# Designing a minibinder against FabZ

The target is FabZ from Flavobacteriaceae, a dehydratase of bacterial fatty acid synthesis. The site spans a helix, neighbouring strands and several loops. The binder has 72 residues and faces it with two helices and flanking loops.

Target sequence: MRTTRKEKSFPIKNRTFLKKLIPHREPMILVDTLHHHNATGLLGSLLILEEGPFVINGEFSEAGILEHMAQCVALHTGYSGYLTEKPVREGYIGAIKNAEIIQLPKIGEIITTRVTISYSAMDMMLVQLESSIQTLVIATAEMSTILKPLPS

Starting binder: MKPKLSLSTPEDLERFLEQFFKVAEKLGDKALIEKFKRKALKVDDGNNPALKKVKEKYKKKFEELQEKVEKQ

A model of the two together, with the target as the first chain:
């Protein structure tokens, strides 16, 4: 695959730029750093702040973790589109499977998520997700995603 | 030990969906409510009737929230 834009230096933390890559908007943006991207994966992260959505009693909730994971998947698609000068395409989750959450991040901690694409065809992807605090894996999930058709 | 969530039990699914519902309720954003409703319906239930009941419960809760926000 060829790209038509210069790859940016990682990590990417510029919020204005990241917002262009995903359809999510404030206050529901749950990824603040892009650490790595290639054709089959991404590494993204989020600093857990007291006033963030899904923070309950000082912890980032299970739903928050799954939404953060989904946004990392959207970020992969968005950055791939950026590299090829294609418009950002909105997608949706086709299924969530095998979600297991062992531990919740606390305020001040950084959740880091690895996206691995296990299958990709046309506008569909199957992805594996692994989230960690530092080096401790705290959550895993499998998702499928479907891009919305482009207008003719 | 810290909670383990698996979307294959009715109790865990209910807790998961309630978390999305509470955020949608707090923010009151029409597009977000619709998005979370659709996400709730996409959780794999394996044709388990107990999971289907939870999904239907939250579909109705989101629909009621949509109506409430539309009247404001």
């Amino acid at each position: 695959m060829r790209t038509t834009r210069k790859e940016k230096s990682f990590p990417i933390k510029n919020r204005t730029f990241l917002k262009k890559l995903i359809p999510h908007r404030e206050p529901m943006i749950l990824v603040d750093t892009l650490h790595h991207h290639n054709a089959t994966g991404l590494l993204g992260s989020l600093l857990i702040l007291e006033e963030g959505p899904f923070v309950i009693n000082g912890e980032f909730s299970e739903a928050g973790i799954l939404e953060h994971m989904a946004q990392c998947v959207a970020l992969h698609t968005g950055y791939s589109g950026y590299l090829t000068e294609k418009p950002v395409r909105e997608g949706y989750i086709g299924a969530i499977k095998n979600a297991e959450i062992i531990q919740l991040p606390k305020i001040g901690e950084i959740i880091t998520t690895r996206v691995t694409i296990s299958y990709s065809a046309m506008d569909m992807m199957l992805v594996q997700l692994e989230s960690s605090i530092q080096t401790l894996v705290i959550a895993t999930a499998e998702m499928s995603t479907i891009l919305k058709p482009l207008p003719s | 030990m810290k909670p383990k969530l698996s979307l294959s039990t009715p109790e865990d699914l209910e807790r998961f969906l309630e978390q999305f519902f509470k955020v949608a309720e707090k923010l009151g954003d029409k597009a977000l409510i619709e998005k979370f409703k659709r996400k709730a319906l996409k959780v794999d239930d394996g044709n388990n009737p107990a999971l289907k009941k939870v999904k239907e419960k939250y579909k109705k809760k989101f629909e009621e929230l949509q109506e409430k926000v539309e009247k404001q």

All structures and binding changes here are computed, and none is confirmed by measurement. Each trial mutates the baseline, the best binder so far, and is compared with it.

## Trial 1: Lys4 to Leu

What does Lys4 to Leu mean for predicted binding? It is essentially unaltered, and the baseline stays. In the binder's N-terminal loop, lysine only grazes target Ile101. Leucine forms a backbone hydrogen bond with that residue and lies against target Ile102, Gln103 and Leu104, yet the extra contact brings no clear gain.

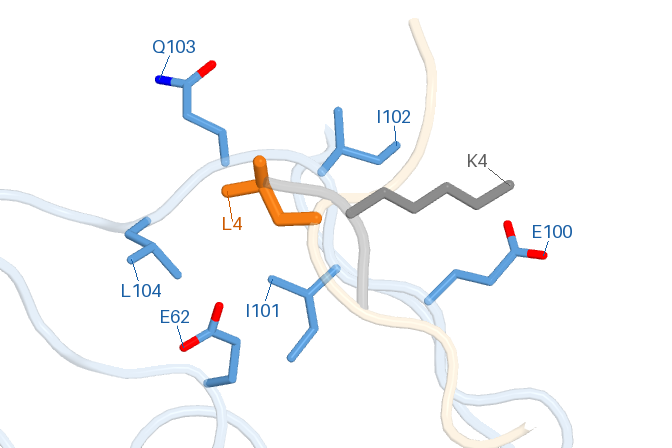
Lys4 to Leu beside target Ile101 to Leu104, with the old side chain gray, the new one orange and target residues blue. Throughout, dashed lines are the polar contacts of just the one model drawn; a bond that most other predictions lack is treated as absent in the text.

## Trial 2: Lys42 to Ala

Is there any binding penalty from Lys42 to Ala? None; a large bonus is predicted, and this becomes the baseline. Lysine, in the binder's second helix, skims the target strand from Ile93 to Ile96. Alanine nestles against target Ile93 and Ala95 and forms a backbone hydrogen bond with Ile96. A small side chain probably lets the backbones approach.

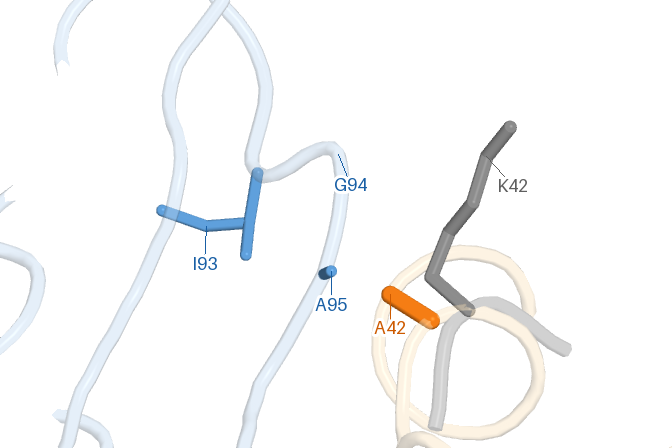
Lys42 to Ala beside target Ile93, Gly94 and Ala95.

## Trial 3: Gln19 to Tyr, Leu27 to Ala

How would binding shift with Gln19 to Tyr and Leu27 to Ala? It is expected to weaken sharply, so neither is kept. Both sit in the binder's first helix. Glutamine hydrogen-bonds to target Glu62 and the backbone of Glu62 and Ala63; tyrosine instead rests on target Ile56 and Ser61. Alanine loses leucine's contact with target Pro27. Either loss could be responsible.

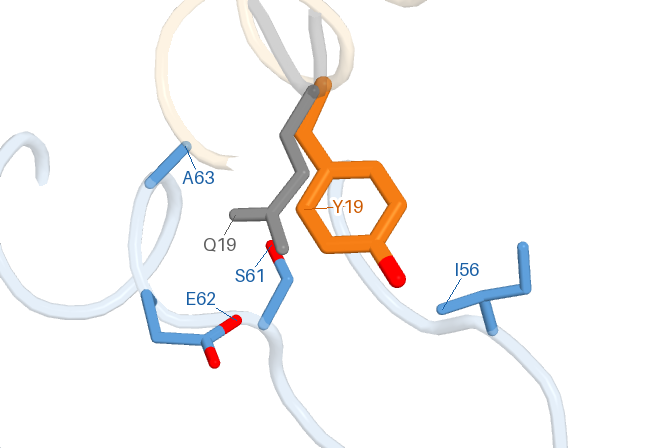
Gln19 to Tyr among target Ile56, Ser61, Glu62 and Ala63.

## Trial 4: Arg15 to Ile

Would Arg15 to Ile mature affinity? No, predicted affinity stays flat, and arginine remains. This first-helix arginine forms a salt bridge with target Glu62, while isoleucine makes no lasting contact. The bridge appears dispensable, perhaps because water competes for the charges.

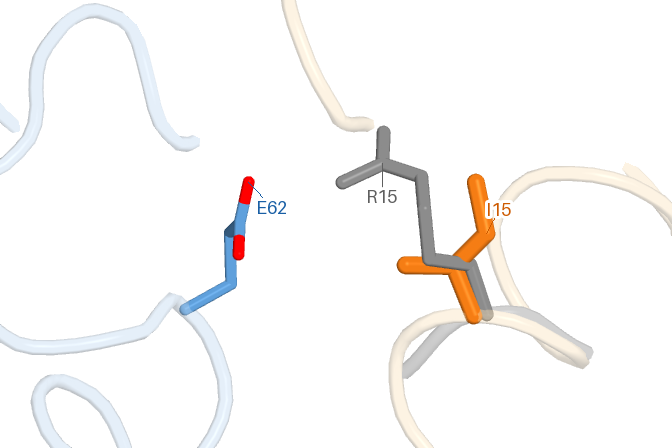
Arg15 to Ile near target Glu62.

## Trial 5: Phe20 to Ala

True or false: would Phe20 to Ala boost affinity? False; computed affinity falls steeply, and the baseline holds. The ring extends from the first helix onto target Phe54 and Ala63, whereas alanine just brushes Ala63. New contacts elsewhere, including a salt bridge from binder Lys35 to target Glu90, apparently cannot replace this hydrophobic packing.

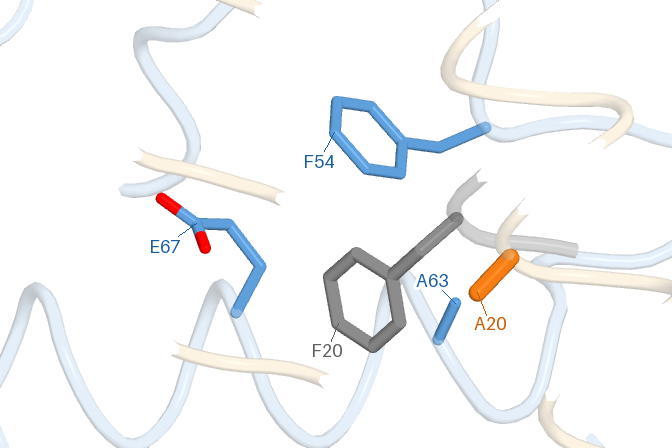
Phe20 to Ala with target Phe54, Ala63 and Glu67.

## Trial 6: Leu5 to Phe, Phe16 to Val

What follows from Leu5 to Phe together with Phe16 to Val? Predicted binding is enhanced, and both join the baseline. Loop position 5 still touches target Glu62 and Ile101, and first-helix position 16 still touches target Glu62, Ala63 and Leu66. Binder Val43 newly meets target Ile96. Shifting bulk between the positions may improve the fit, but these similar contacts do not explain the gain.

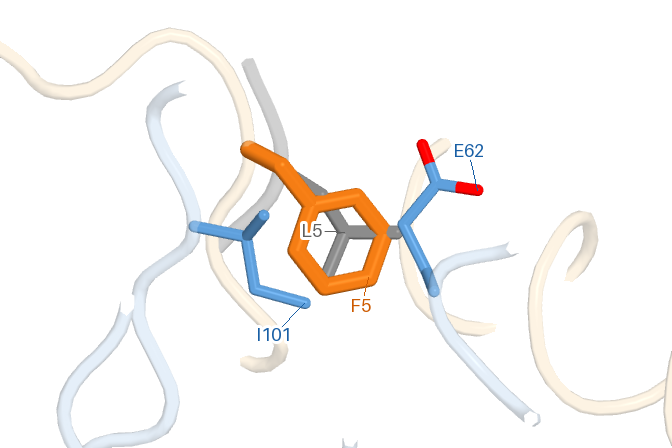
Leu5 to Phe beside target Glu62 and Ile101.

## Trial 7: Lys4 to Tyr, Leu7 to Val, Leu27 to Ile, Lys39 to Tyr

Do Lys4 to Tyr, Leu7 to Val, Leu27 to Ile and Lys39 to Tyr carry a penalty? No, modelled binding improves, and all four enter the baseline.

Where Lys4 touches only target Ile102, tyrosine covers Ile101 to Leu104, bonds to the Ile101 backbone and hydrogen-bonds to Glu62. In the second helix, Tyr39 trades lysine's salt bridge with target Glu67 for a hydrogen bond, keeps contact with Ile96 and adds Ile93. Val7 and Ile27 preserve contacts with target Ala99 and Pro27, respectively. Tyrosine's ring and hydroxyl plausibly suit these mixed oily and acidic surfaces, though no single mutation can be credited.

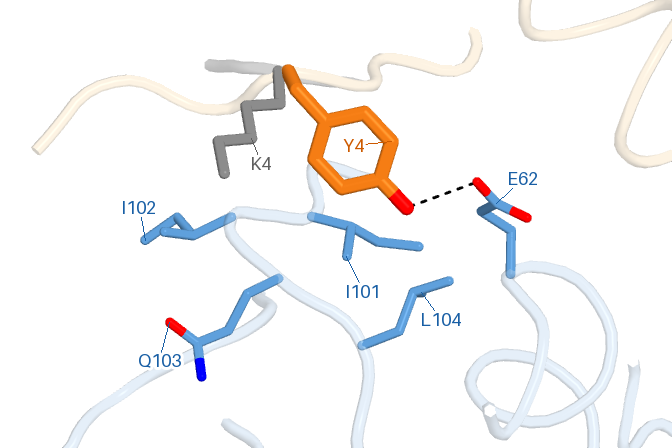
Lys4 to Tyr with target Glu62 and Ile101 to Leu104.

## Trial 8: Lys35 to Glu

How would binding respond to Lys35 to Glu? It would probably not shift, according to the prediction, so lysine stays. This second-helix residue hydrogen-bonds to target His24 and pairs with Glu67. Glutamate loses both interactions and puts a like charge near Glu67. The contacts do not explain this tolerance.

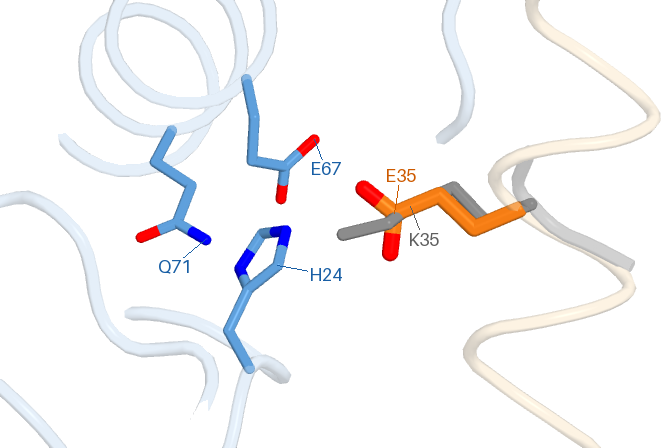
Lys35 to Glu near target His24, Glu67 and Gln71.

## Trial 9: Tyr4 to Ser, Phe36 to Met

Are Tyr4 to Ser and Phe36 to Met affinity-maturing? No, they erode predicted affinity and are dropped. Serine hydrogen-bonds to the backbone of target Ile101 and Ile102, but lacks tyrosine's broad packing and its bond to Glu62. In the second helix, methionine only grazes target Phe54, which phenylalanine leans on. Losing either ring could account for the decline.

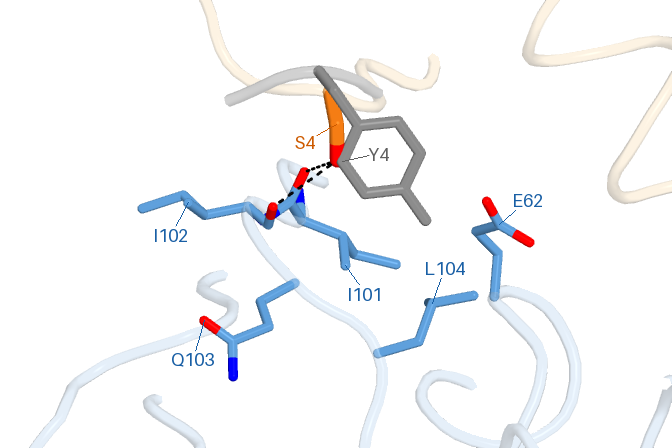
Tyr4 to Ser with target Glu62 and Ile101 to Leu104.

## Trial 10: Ser6 to Glu

True or false: would Ser6 to Glu raise affinity? False; computed affinity stays level, and serine remains. This loop residue scarcely reaches target Ala99 and Glu100. Glutamate brings a like charge near Glu100 at no evident cost, suggesting a peripheral position.

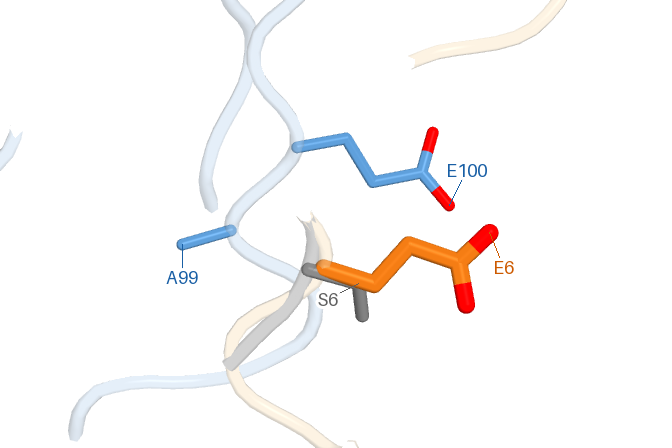
Ser6 to Glu beside target Ala99 and Glu100.

## Trial 11: Phe5 to Tyr, Ser6 to Asn

What is the consequence of Phe5 to Tyr with Ser6 to Asn? Predicted binding is reduced, and the baseline stands. Tyr5 keeps target Ile101 but exchanges Glu62 for Ala99, while Asn6, like serine, hardly engages. Binder Tyr4 also loses its hydrogen bond to target Glu62. The added hydroxyl may displace the loop, though it is not tested alone.

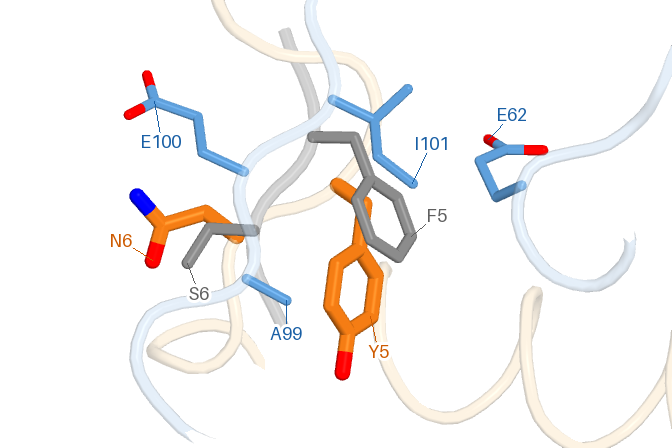
Phe5 to Tyr and Ser6 to Asn with target Glu62 and Ala99 to Ile101.

## Trial 12: Tyr4 to Ser, Val16 to Ile, Val23 to Phe, Asp44 to Gln

Is there a penalty for Tyr4 to Ser, Val16 to Ile, Val23 to Phe and Asp44 to Gln? Yes, one is predicted, so none is kept. On the target, Ile16 adds Leu66, first-helix Phe23 adds Met28 and Pro53, and loop residue Gln44 adds Ala95. Ser4, however, merely skims target Ile101. Tyrosine's loss, shared with trial 9, is a plausible but unproven cause.

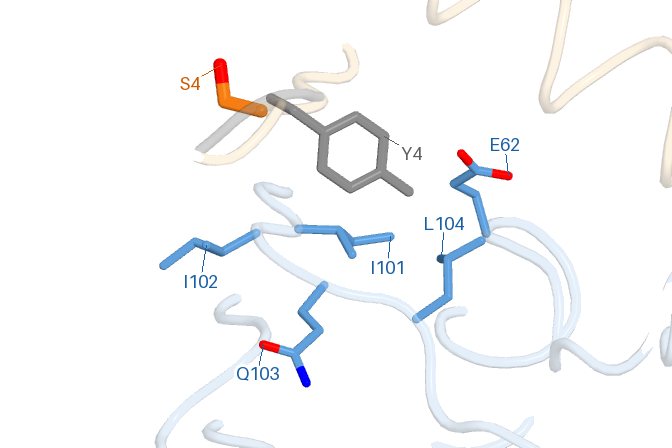
Tyr4 to Ser beside target Glu62 and Ile101 to Leu104.

## Trial 13: Ser6 to Met, Tyr39 to Gln

How would binding change with Ser6 to Met and Tyr39 to Gln? Little change is expected, and the baseline stays. Methionine settles against target Glu100. Glutamine retains tyrosine's hydrogen bond to target Glu67 and contact with Ile93, but loses Ile96. The ring seems replaceable here, unless methionine masks a cost.

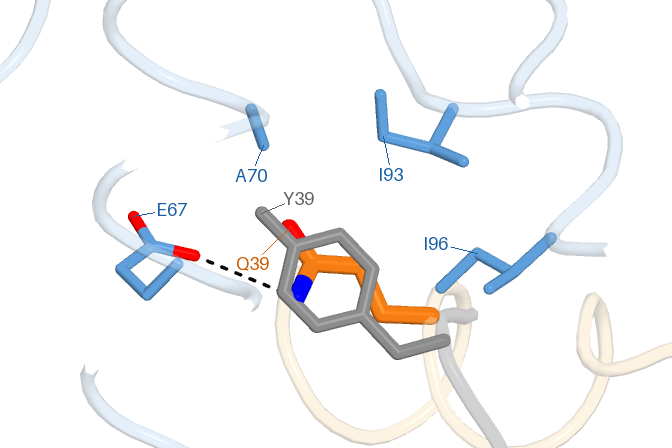
Tyr39 to Gln with target Glu67, Ala70, Ile93 and Ile96.

## Trial 14: Tyr4 to Phe, Ser6 to Gly, Phe36 to Trp, Val43 to Leu

Would Tyr4 to Phe, Ser6 to Gly, Phe36 to Trp and Val43 to Leu mature affinity? No, modelled affinity declines, and all are discarded. Phe4 has no hydroxyl for target Glu62 and retains only Ile102. Gly6 stays marginal, Trp36 adds target Met28 and Glu67, and Leu43 keeps Ile96. The missing hydroxyl or a more flexible loop may outweigh tryptophan's added contacts.

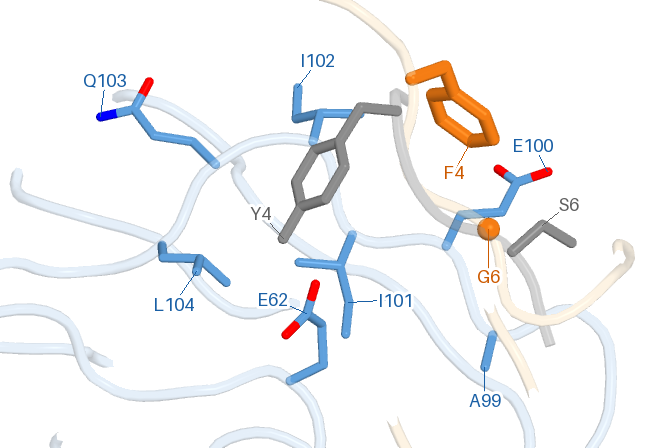
Tyr4 to Phe and Ser6 to Gly with target Glu62 and Ala99 to Leu104.

## Trial 15: Phe5 to Leu, Ser6 to Asp, Val7 to Leu, Ala42 to Leu

True or false: would Phe5 to Leu, Ser6 to Asp, Val7 to Leu and Ala42 to Leu boost affinity? False; predicted affinity drops sharply, and the baseline holds. Leu5 keeps its partners and Asp6 stays marginal, but binder Tyr4 leaves target Glu62. Leu7 and Leu42 lose their backbone hydrogen bonds to target Ala99 and Ile96, respectively. Bulk at 42 may hold the backbones apart, consistent with trial 2, although the other mutations could contribute.

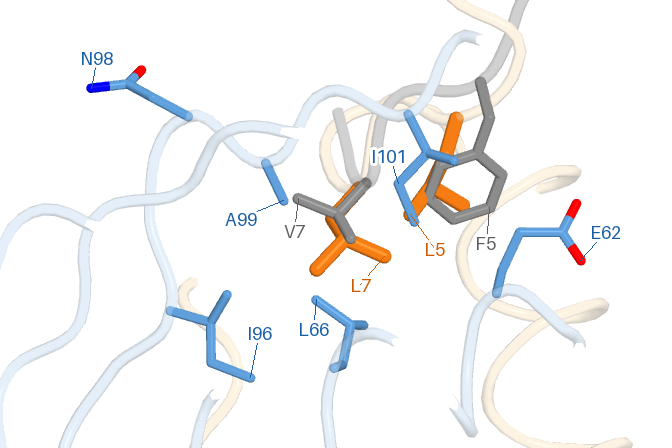
Phe5 to Leu and Val7 to Leu near target Glu62, Ile96, Ala99 and Ile101.

## Trial 16: Pro3 to Trp, Phe5 to Arg, Phe20 to Ile, Tyr39 to Val

What comes of Pro3 to Trp, Phe5 to Arg, Phe20 to Ile and Tyr39 to Val? Computed binding is greatly reduced, so none carries forward. The loop shifts along the target: position 3 moves from Glu100 to Leu66 and Ala99, and position 5 from Glu62 and Ile101 to Lys97. Ile20 loses target Phe54 and Leu66, and Val39 only brushes Ile96. With several anchors disturbed, the blame cannot be divided.

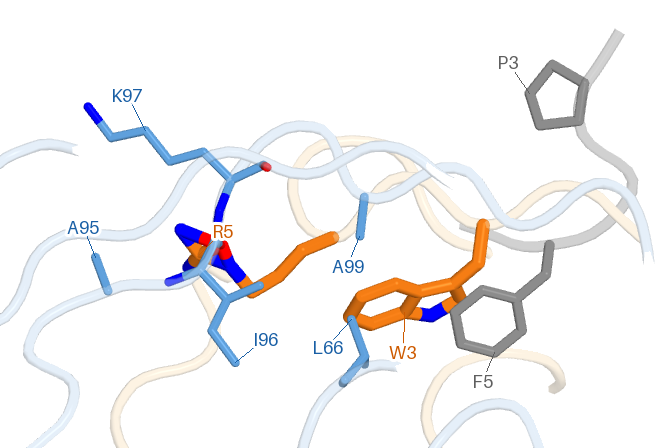
Phe5 to Arg and Pro3 to Trp near target Leu66, Lys97 and Ala99, with the old binder overlaid on the new pose.

## Trial 17: Arg15 to His

Does Arg15 to His carry a penalty? None is predicted, and no bonus either, so arginine stays. Histidine replaces the salt bridge to target Glu62 with a hydrogen bond. As with isoleucine, this position appears forgiving.

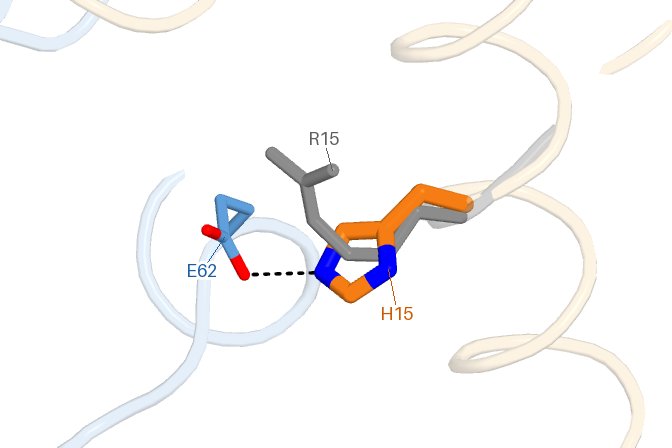
Arg15 to His near target Glu62.

## The best design

The trial 7 binder is best overall, with a confidently modelled interface and far better predicted binding than the start. It carries Tyr4, Phe5, Val7, Val16, Ile27, Tyr39 and Ala42.

Final binder: MKPYFSVSTPEDLERVLEQFFKVAEKIGDKALIEKFKRYALAVDDGNNPALKKVKEKYKKKFEELQEKVEKQ

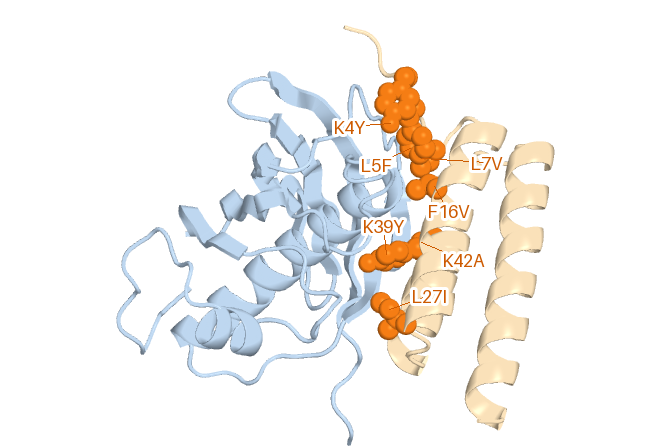
The final complex, with the target pale blue, the binder pale orange and side chains changed from the start as orange spheres.

## What this target wants

The clearest predictions favor a small residue at binder position 42, allowing a backbone bond to target Ile96, and an aromatic ring at 20 against target Phe54.

Evidence from combined mutations favors Tyr4 and Phe5 along the target's Ile101 loop, Gln19 bonding around target Glu62 and Ala63, and Phe36 beside target Phe54. Moderate hydrophobic side chains fit at binder positions 7, 16 and 27, and a hydrogen-bond donor at 39 suits target Glu67.

Binder positions 6, 15 and 35 tolerate varied chemistry. The predictions argue against adding bulk at 42, shrinking Phe20, or sacrificing backbone hydrogen bonds for more side-chain contact.